A leucine on one strand of the target, a toxin, is the landmark of this site, with much of the nanobody's CDR2 gathered around it. Nearby, CDR3 reaches into a hydrophobic patch of isoleucines and phenylalanines. All structures and binding outcomes here are predictions, with no affinity measurements behind them.

Toxin sequence: MKKKIVWDEAKNQLLKEQRGICFEEILQVIEEGGILNIYKHPNTEKYPNQKMVEVLFNKYVWVIPFVENEDEIFFKTAFPSRKAMKKIKE

Starting nanobody (VHH): QLQLVESGGGLVQAGGSMRLSCAASGSIINILMGWHRQAPGKQRELVAAISRVGTVYDDSVKGRFTISRDNTKNTVYLQMNSLKVEDTAVYYCARQKGAFTTEMYWGQGTQVTVSS

Computed backbone of the complex, before any changes:
């Protein structure tokens, strides 16, 4: 069963304005199979339901924290990651 | 049922090279694939991952290990060069179960032992 993908539209607009990326673009990359990595948040005690997906977009690695329940996947934000960029082989 | 068949492990001297292979029973073209390892007394950790858009490496192996794939053979490879004793571990092939999960299908594991 495919879950709904949701986000806060005000946050999406801030991302467009401040970082040049939006959740629609991120979702498209993920649906095309274009992820680099996916993992649980490192602090599993404090954030047991938070996961991180990494995508390559516009020459940067973007990290998208998300949470999910039975019905929905919620994208929280997106940020470029210098640490994740270091893991990519050029 | 999906199957992952690993091969290529064994004993090698420090400074040497080894190539691991993982043949999948289904298409890998749109799938995140990876190699993980588990040393005695330690947790399983990511070594390298590959998808249609690129590769990622753990810092401890970057520059020494190369992950690659052959989509026509549904096979993922790990070329390990400049091997160190601390690379000794059981190496597991992993295939992502779905787009938004950290759950993986796992191979049986192959032992890599690096002697000094």
């Amino acid at each position: 069963m495919k879950k709904k993908i949701v986000w806060d539209e005000a946050k999406n607009q801030l991302l467009k304005e401040q970082r040049g990326i939006c959740f629609e673009e991120i979702l498209q990359v993920i649906e095309e199979g274009g992820i680099l990595n996916i993992y649980k948040h490192p602090n599993t005690e404090k954030y047991p339901n938070q996961k991180m997906v990494e995508v390559l977009f516009n020459k940067y690695v973007w990290v998208i924290p998300f949470v999910e329940n039975e019905d929905e996947i919620f994208f929280k934000t997106a940020f470029p990651s210098r640490k994740a960029m270091k893991k990519i082989k050029e | 049922q999906l199957q992952l068949v690993e091969s290529g492990g064994g004993l090698v001297q420090a400074g040497g090279s080894m190539r691991l292979s993982c043949a999948a029973s289904g298409s890998i073209i749109n799938i995140l694939m990876g190699w993980h390892r588990q040393a005695p007394g330690k947790q399983r950790e990511l070594v390298a991952a590959i998808s249609r858009v690129g590769t990622v490496y753990d810092d401890s192996v970057k520059g020494r290990f190369t992950i690659s794939r052959d989509n026509t053979k549904n096979t993922v490879y790990l070329q390990m060069n400049s091997l160190k004793v601390e690379d000794t571990a059981v190496y597991y092939c992993a295939r992502q179960k779905g787009a938004f999960t950290t759950e993986m299908y796992w191979g049986q594991g192959t032992q890599v032992t690096v002697s000094s």

Numbering is sequential along each chain and follows no antibody scheme. Every mutation is in the nanobody, and each trial is made from and compared with the parent, the best design up to that point.

## Trial 1: CDR1 and CDR2

The combination p.Leu32Tyr/p.Arg52Pro/p.Thr55Tyr ranks far lower than the starting design. In the parent, Leu32 rests against toxin Ile35 and Asn37, Arg52 hydrogen-bonds to the backbone of toxin Glu32, and Thr55 grazes the landmark, toxin Leu36. The variant cannot be placed reliably on the toxin, so its contacts are unknown. Proline cannot donate arginine's hydrogen bond and both tyrosines add bulk, so any of the three could contribute.

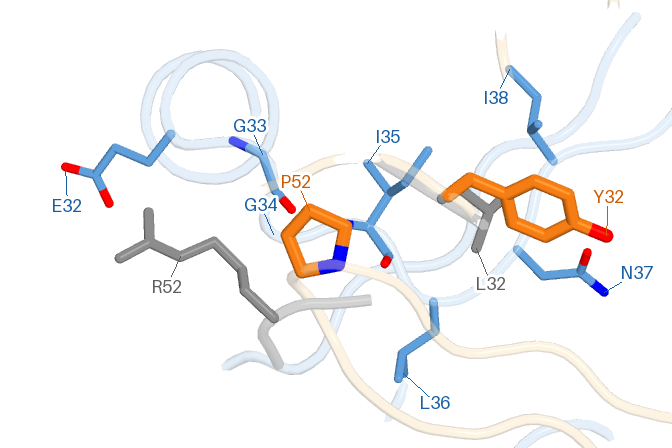
Mutations p.Leu32Tyr/p.Arg52Pro overlaid on the parent's pose, with old side chains gray, new ones orange and toxin Glu32 through Ile38 blue. These views use one predicted model apiece and draw its polar contacts as dashes; some don't hold up in repeat predictions, and the text doesn't count them.

## Trial 2: Positions 100 and 102

With p.Phe100Tyr/p.Thr102Pro, the modelled interface deteriorates sharply. The parent's Phe100 sits among toxin Ile5, Ile30, Phe66, Ile73 and Phe75, while its Thr102 lies against toxin Ile38, Tyr39, Lys40 and Lys51. No dependable pose emerges for the variant. Burying a tyrosine hydroxyl among nonpolar groups may be costly, though that effect cannot be separated from the proline's.

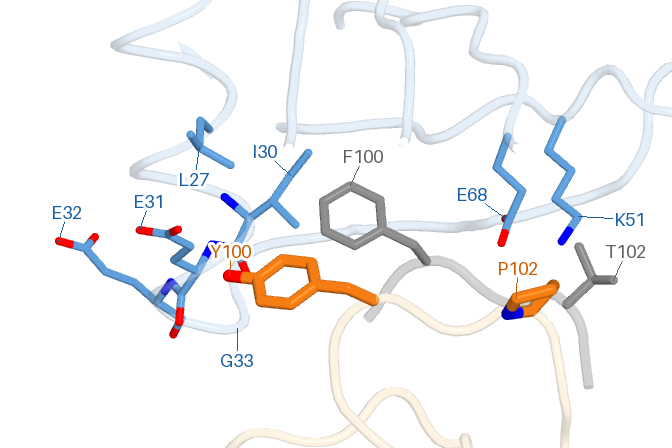
Mutations p.Phe100Tyr/p.Thr102Pro on the parent's pose, near toxin Ile30, Lys51 and Glu68.

## Trial 3: The CDR3 threonines

The pair p.Thr101Ser/p.Thr102Pro ranks worse. Nanobody Thr101 only brushes toxin Ile38 and Lys51, so serine gives up little direct contact, while proline removes a hydroxyl and restricts the backbone at position 102. A change in loop shape is possible, but the variant's placement is too uncertain to show it.

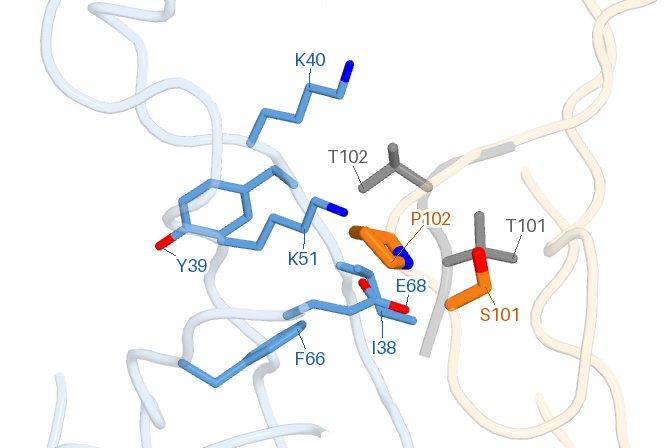
Mutations p.Thr101Ser/p.Thr102Pro beside toxin Ile38, Tyr39, Lys40 and Lys51.

## Trial 4: Positions 53 and 54

Introducing p.Val53Ile/p.Gly54Val is expected to reduce affinity greatly. In the parent's CDR2, Val53 nestles against toxin Gly34 and Leu36, and Gly54 just reaches that leucine. Both mutations add bulk, and the variant finds no convincing fit. Branched valine may also resist a backbone shape that glycine adopts easily.

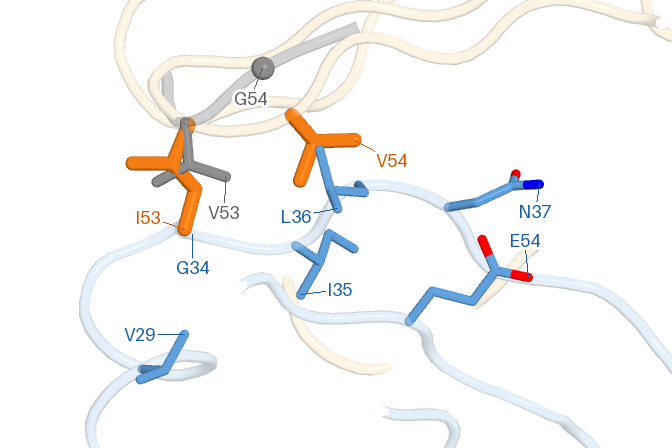
Mutations p.Val53Ile/p.Gly54Val on the parent's pose, with toxin Gly34, Ile35 and Leu36.

## Trial 5: Positions 28, 52 and 100

The variant p.Ile28Val/p.Arg52Asn/p.Phe100Asn ranks much worse, and its binding geometry is unresolved. Nanobody Ile28 has no consistent toxin contact to lose. Asparagine at 52 may be too short to reach the backbone of toxin Glu32, and at 100 it offers a small polar amide to the hydrophobic patch. The latter looks the poorest chemical match, but is not tested alone.

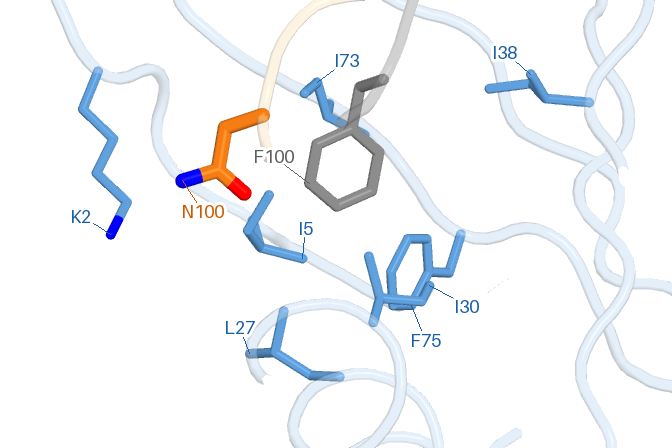
Mutation p.Phe100Asn on the parent's pose, among toxin Ile5, Ile30, Ile73 and Phe75.

## Trial 6: Two new threonines

The modelled interface deteriorates markedly with p.Ser51Thr/p.Ala99Thr. The parent's Ser51 hydrogen-bonds to the backbone of toxin Ile35, and its Ala99 skims toxin Ile30, Ile35 and Ile38. Threonine keeps serine's hydroxyl but introduces a branch at both positions. Crowding is a reasonable guess, with no trustworthy pose to confirm it.

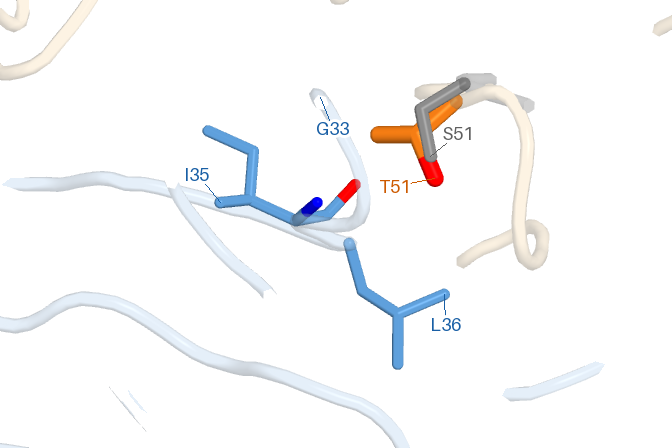
Mutation p.Ser51Thr on the parent's pose, next to toxin Gly33, Ile35 and Leu36.

## Trial 7: Charges in CDR2

Combining p.Arg52Lys/p.Tyr57Asp gives a design that ranks far lower. The parent's Tyr57 forms a main-chain hydrogen bond with toxin Lys87 and leans on toxin Lys89. Aspartate might seem suited to those lysines, but it gives up the ring's broad surface, while lysine at 52 may not reproduce arginine's bond to toxin Glu32. The new contacts cannot be assigned.

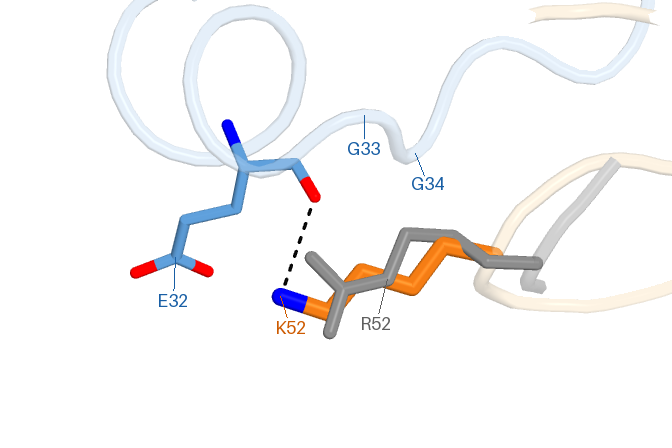
Mutation p.Arg52Lys beside toxin Glu32, Gly33 and Gly34.

## Trial 8: Positions 51 and 100

Together, p.Ser51Thr/p.Phe100Tyr are expected to reduce affinity substantially. They add just a methyl beside the hydrogen bond to toxin Ile35 and a hydroxyl in the hydrophobic patch, yet the complex loses its defined arrangement. Both have appeared in earlier low-ranking variants, which casts suspicion on each without isolating either.

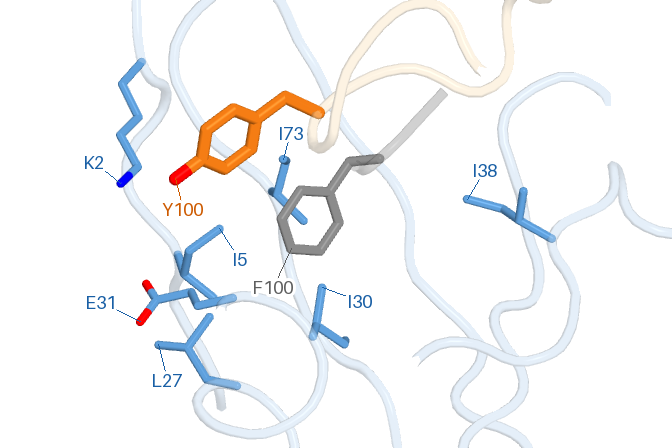
Mutation p.Phe100Tyr on the parent's pose, with toxin Ile5, Ile30, Ile38 and Ile73.

## Trial 9: All three CDRs

The set p.Asn30Glu/p.Tyr57Val/p.Gln96Asp ranks far worse. In the parent, Asn30 lightly meets toxin Glu32 and Gly33, and Gln96 is at the fringe of toxin Ile35 and Ile38. The mutations could put one negative charge near another and a second against nonpolar side chains, while removing the ring beside toxin Lys89. These are inferences from the parent, since the variant has no reliable placement.

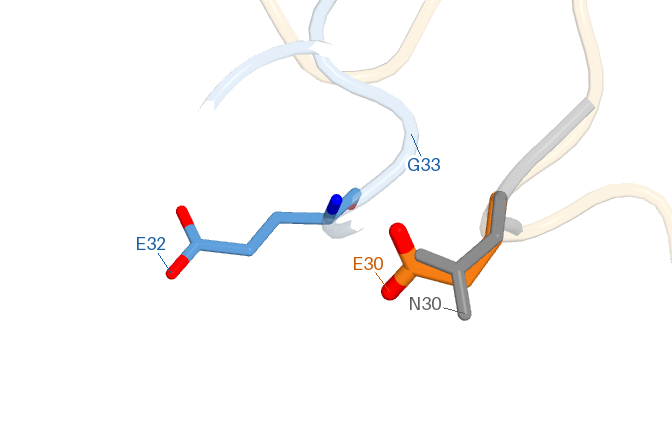
Mutation p.Asn30Glu on the parent's pose, near toxin Glu32 and Gly33.

## Trial 10: Positions 57, 96 and 101

With p.Tyr57Asp/p.Gln96Val/p.Thr101Met, the design ranks lower. Nanobody Gln96 and Thr101 both have marginal contact with toxin Ile38, so hydrophobic replacements are chemically plausible. Any benefit may be outweighed by losing the Tyr57 ring, but the pose is too doubtful to tell.

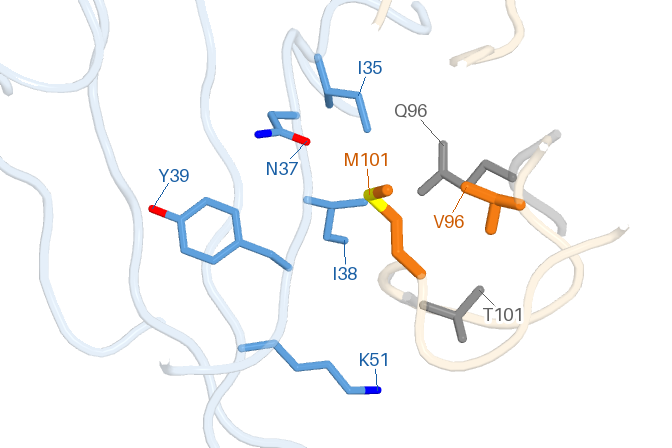
Mutations p.Gln96Val/p.Thr101Met on the parent's pose, with toxin Ile35, Ile38 and Lys51.

## Trial 11: The CDR2 glycine

On its own, p.Gly54Tyr makes the modelled interface deteriorate severely. Glycine makes only glancing contact with toxin Leu36, yet replacing it leaves no credible pose. As with valine in trial 4, the loop may lack room for a side chain or need glycine's backbone freedom. A residue can matter while touching very little.

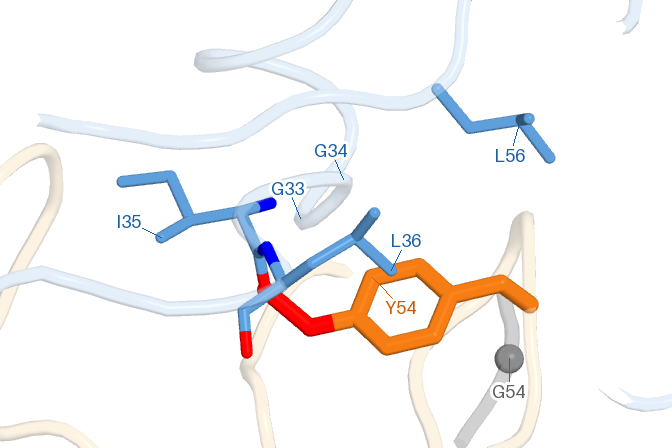
Mutation p.Gly54Tyr with toxin Gly34, Ile35, Leu36 and Leu56.

## Trial 12: Position 55

The single mutation p.Thr55Leu ranks worse, so the starting design remains the parent. Its Thr55 lies at the edge of toxin Leu36, Lys87, Ile88 and Lys89, and where leucine would sit is unclear. Those faint contacts do not explain the result; threonine's hydroxyl or branching may help shape CDR2.

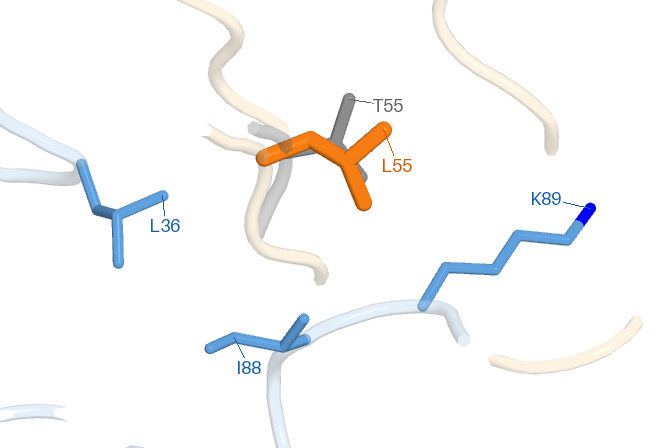
Mutation p.Thr55Leu on the parent's pose, near toxin Leu36, Ile88 and Lys89.

## Trial 13: Position 49

The mutation p.Ala49Phe is expected to enhance affinity and is carried forward. Alanine scarcely reaches toxin Leu36, whereas phenylalanine lies against toxin Asn37. Nanobody Leu32 gives up its contact with that asparagine, and nanobody Phe100 gains a backbone hydrogen bond to toxin Lys51. The ring probably fills spare space, offering a flat face to the asparagine. As the only mutation, it earns the credit.

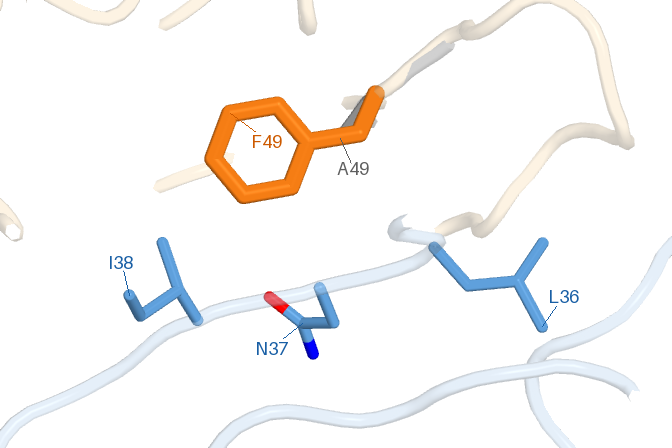
Mutation p.Ala49Phe beside toxin Leu36, Asn37 and Ile38.

## Trial 14: Two prolines

Adding p.Val56Pro/p.Thr102Pro produces a design that ranks higher and becomes the parent. Pro56 keeps valine's contacts with toxin Leu36 and Lys87. Pro102 meets toxin Ile38, Tyr39 and Lys51, whereas threonine in the outgoing parent lacks the lysine contact. Elsewhere, nanobody Asn30 settles against toxin Glu32 and nanobody Leu32 against toxin Leu36, while the nanobody loses Arg52's contact with toxin Gly33 and Phe100's recent hydrogen bond.

Proline may hold these loops in a suitable shape while supplying nonpolar surface. Pro102 also appears in the lower-ranking trials 2 and 3, so its effect either depends on context or is masked by its partners.

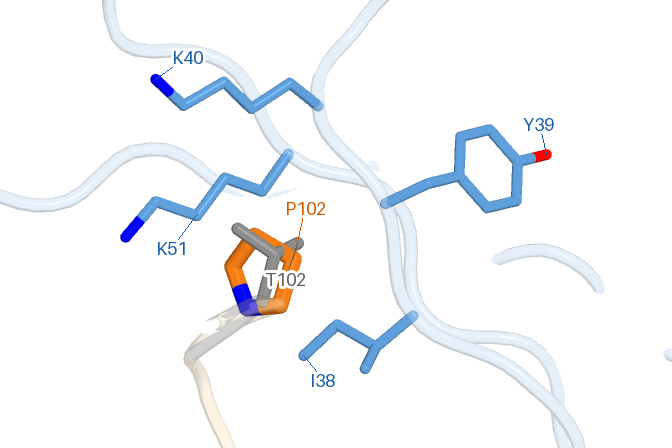
Mutation p.Thr102Pro with toxin Ile38, Tyr39, Lys40 and Lys51.

## Trial 15: Aliphatic side chains

The modelled interface improves with p.Asn30Leu/p.Phe100Leu/p.Thr101Val, and all three pass into the parent. Leu100 retains toxin Phe66, Ile73 and Phe75 as neighbours, but exchanges toxin Ile5 and Ile30 for toxin Met1 and Val53. The patch thus appears to accept a nonpolar side chain without a ring.

Nanobody Val101 only grazes toxin Ile38, as threonine does, and nanobody Leu30 touches toxin Glu32 more lightly than asparagine. Also on the nanobody, Leu32 regains toxin Asn37 and Glu103 forms a salt bridge with toxin Lys40, while Arg52 loses its packing and salt bridge with toxin Glu32. The gain may reflect this wider resettling and cannot be assigned to one mutation.

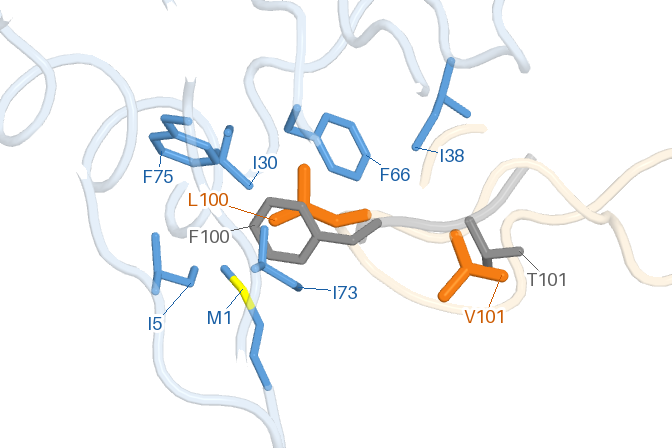
Mutations p.Phe100Leu/p.Thr101Val among toxin Met1, Ile38, Phe66, Ile73 and Phe75.

## Trial 16: Along CDR2

Against this parent, p.Gly54Val/p.Thr55Trp/p.Tyr57Gln ranks much lower. Nanobody Gly54 and Thr55 make only light contacts, with toxin Leu36 and with toxin Lys87 and Ile88 respectively. Glutamine could in principle keep Tyr57's main-chain bond to toxin Lys87, but no clear pose emerges. Losing the glycine is a plausible cause given trial 11, and tryptophan's bulk may add to it.

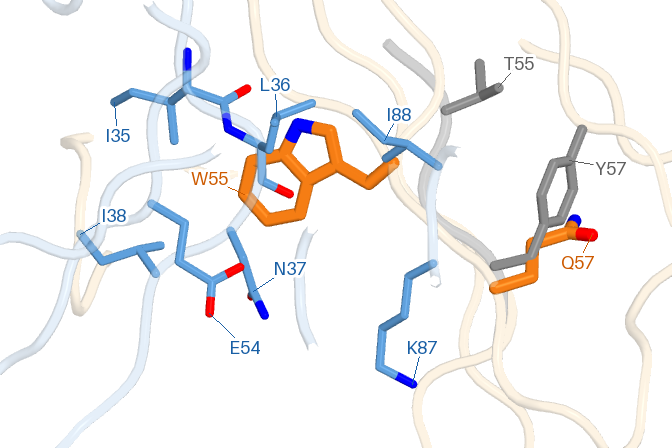
Mutations p.Thr55Trp/p.Tyr57Gln on the parent's pose, with toxin Leu36, Lys87 and Ile88.

## Trial 17: Positions 56 and 100

The pair p.Pro56Val/p.Leu100Tyr is expected to reduce affinity sharply. The parent's Pro56 fits against toxin Leu36, Lys87 and Ile88, and its Leu100 occupies the hydrophobic patch; the variant's contacts are undetermined. Valine at 56 is compatible with earlier parents, so suspicion falls more on tyrosine's hydroxyl, although lost rigidity could also count.

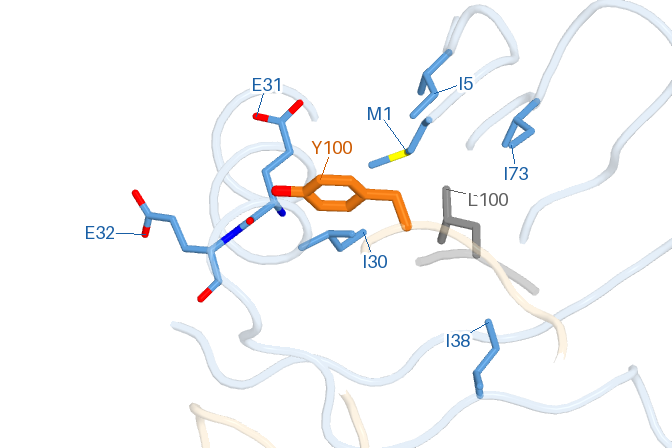
Mutation p.Leu100Tyr on the parent's pose, near toxin Met1, Ile5, Ile30 and Ile73.

## Trial 18: Position 53

With p.Val53Gly alone, the design ranks far worse. Nanobody Val53 tucks against toxin Gly34, Leu36 and Leu56, and without its side chain the complex has no settled arrangement. Glycine probably both empties a hydrophobic contact and loosens the loop, especially beside the glycine already at 54.

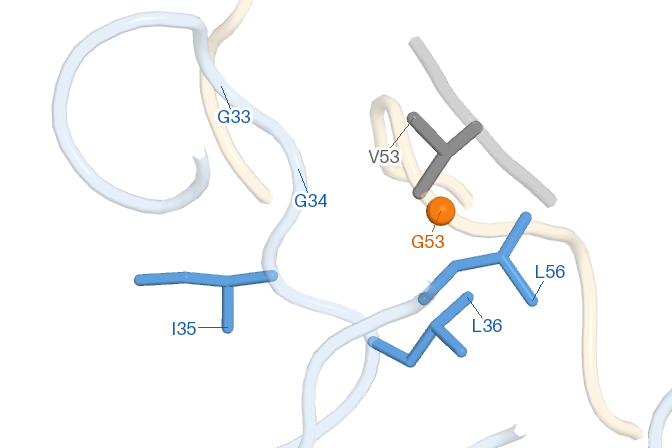
Mutation p.Val53Gly on the parent's pose, with toxin Gly34, Leu36 and Leu56.

## Trial 19: Positions 30, 57 and 58

After p.Leu30Asn/p.Tyr57Trp/p.Asp58Tyr, the modelled interface deteriorates greatly, and the parent is kept. Asparagine at 30 restores a residue that earlier parents tolerate. Nanobody Tyr57 bonds to the backbone of toxin Lys87, which nanobody Asp58 just reaches, so larger aromatics here might disturb that pairing. The variant's position is too uncertain to check.

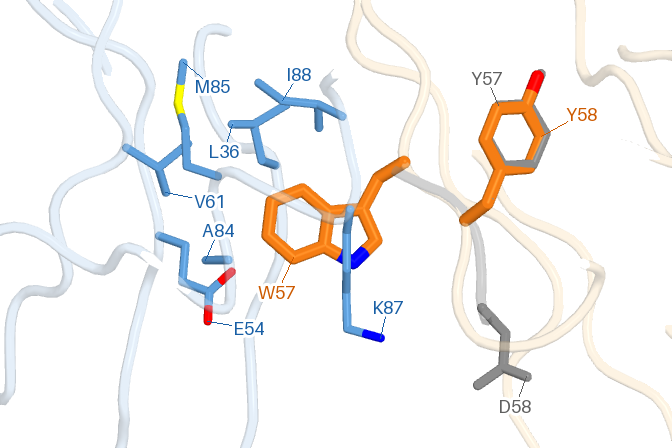
Mutations p.Tyr57Trp/p.Asp58Tyr on the parent's pose, near toxin Met85, Lys87 and Ile88.

## The resulting design and what the toxin favors

The best design comes from trial 15 and carries p.Asn30Leu/p.Ala49Phe/p.Val56Pro/p.Phe100Leu/p.Thr101Val/p.Thr102Pro. It ranks far higher than the start, with moderate confidence in its predicted interface.

Final nanobody: QLQLVESGGGLVQAGGSMRLSCAASGSIILILMGWHRQAPGKQRELVAFISRVGTPYDDSVKGRFTISRDNTKNTVYLQMNSLKVEDTAVYYCARQKGALVPEMYWGQGTQVTVSS

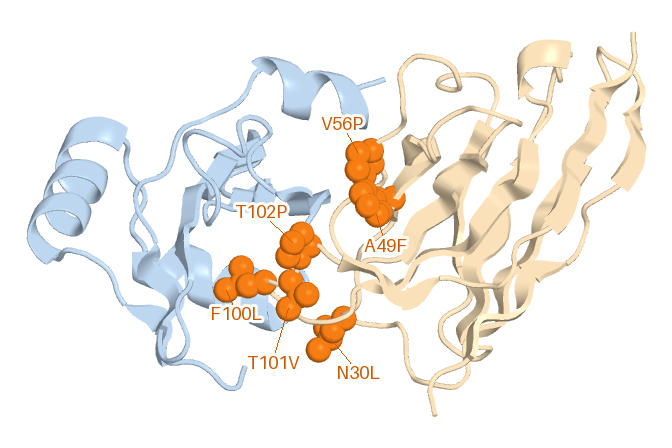
The whole final complex, with the toxin pale blue, the nanobody pale orange and side chains that differ from the start as orange spheres.

The predictions favor hydrophobic cover around toxin Leu36 and Asn37, supplied by nanobody Leu32, Phe49, Val53 and Pro56. Single mutations give the clearest guidance: phenylalanine over alanine at 49, valine over glycine at 53, glycine over tyrosine at 54 and threonine over leucine at 55.

In CDR3, they favor a nonpolar residue at 100 facing toxin Phe66, Ile73 and Phe75, and accommodate proline at 102 in the final combination. Polar contacts complete the modelled interface: nanobody Ser51 bonds to the backbone of toxin Ile35, nanobody Tyr57 pairs its main chain with toxin Lys87, framework Lys62 reaches the backbone of toxin Lys86 and Lys89, and nanobody Glu103 forms a salt bridge with toxin Lys40.

The predictions disfavor extra bulk at nanobody positions 54 and 55 and removal of the side chain at 53. With less certainty, because these mutations only occur in combinations, they also argue against tyrosine or asparagine at 100, threonine at 51, and replacing Arg52 or Tyr57.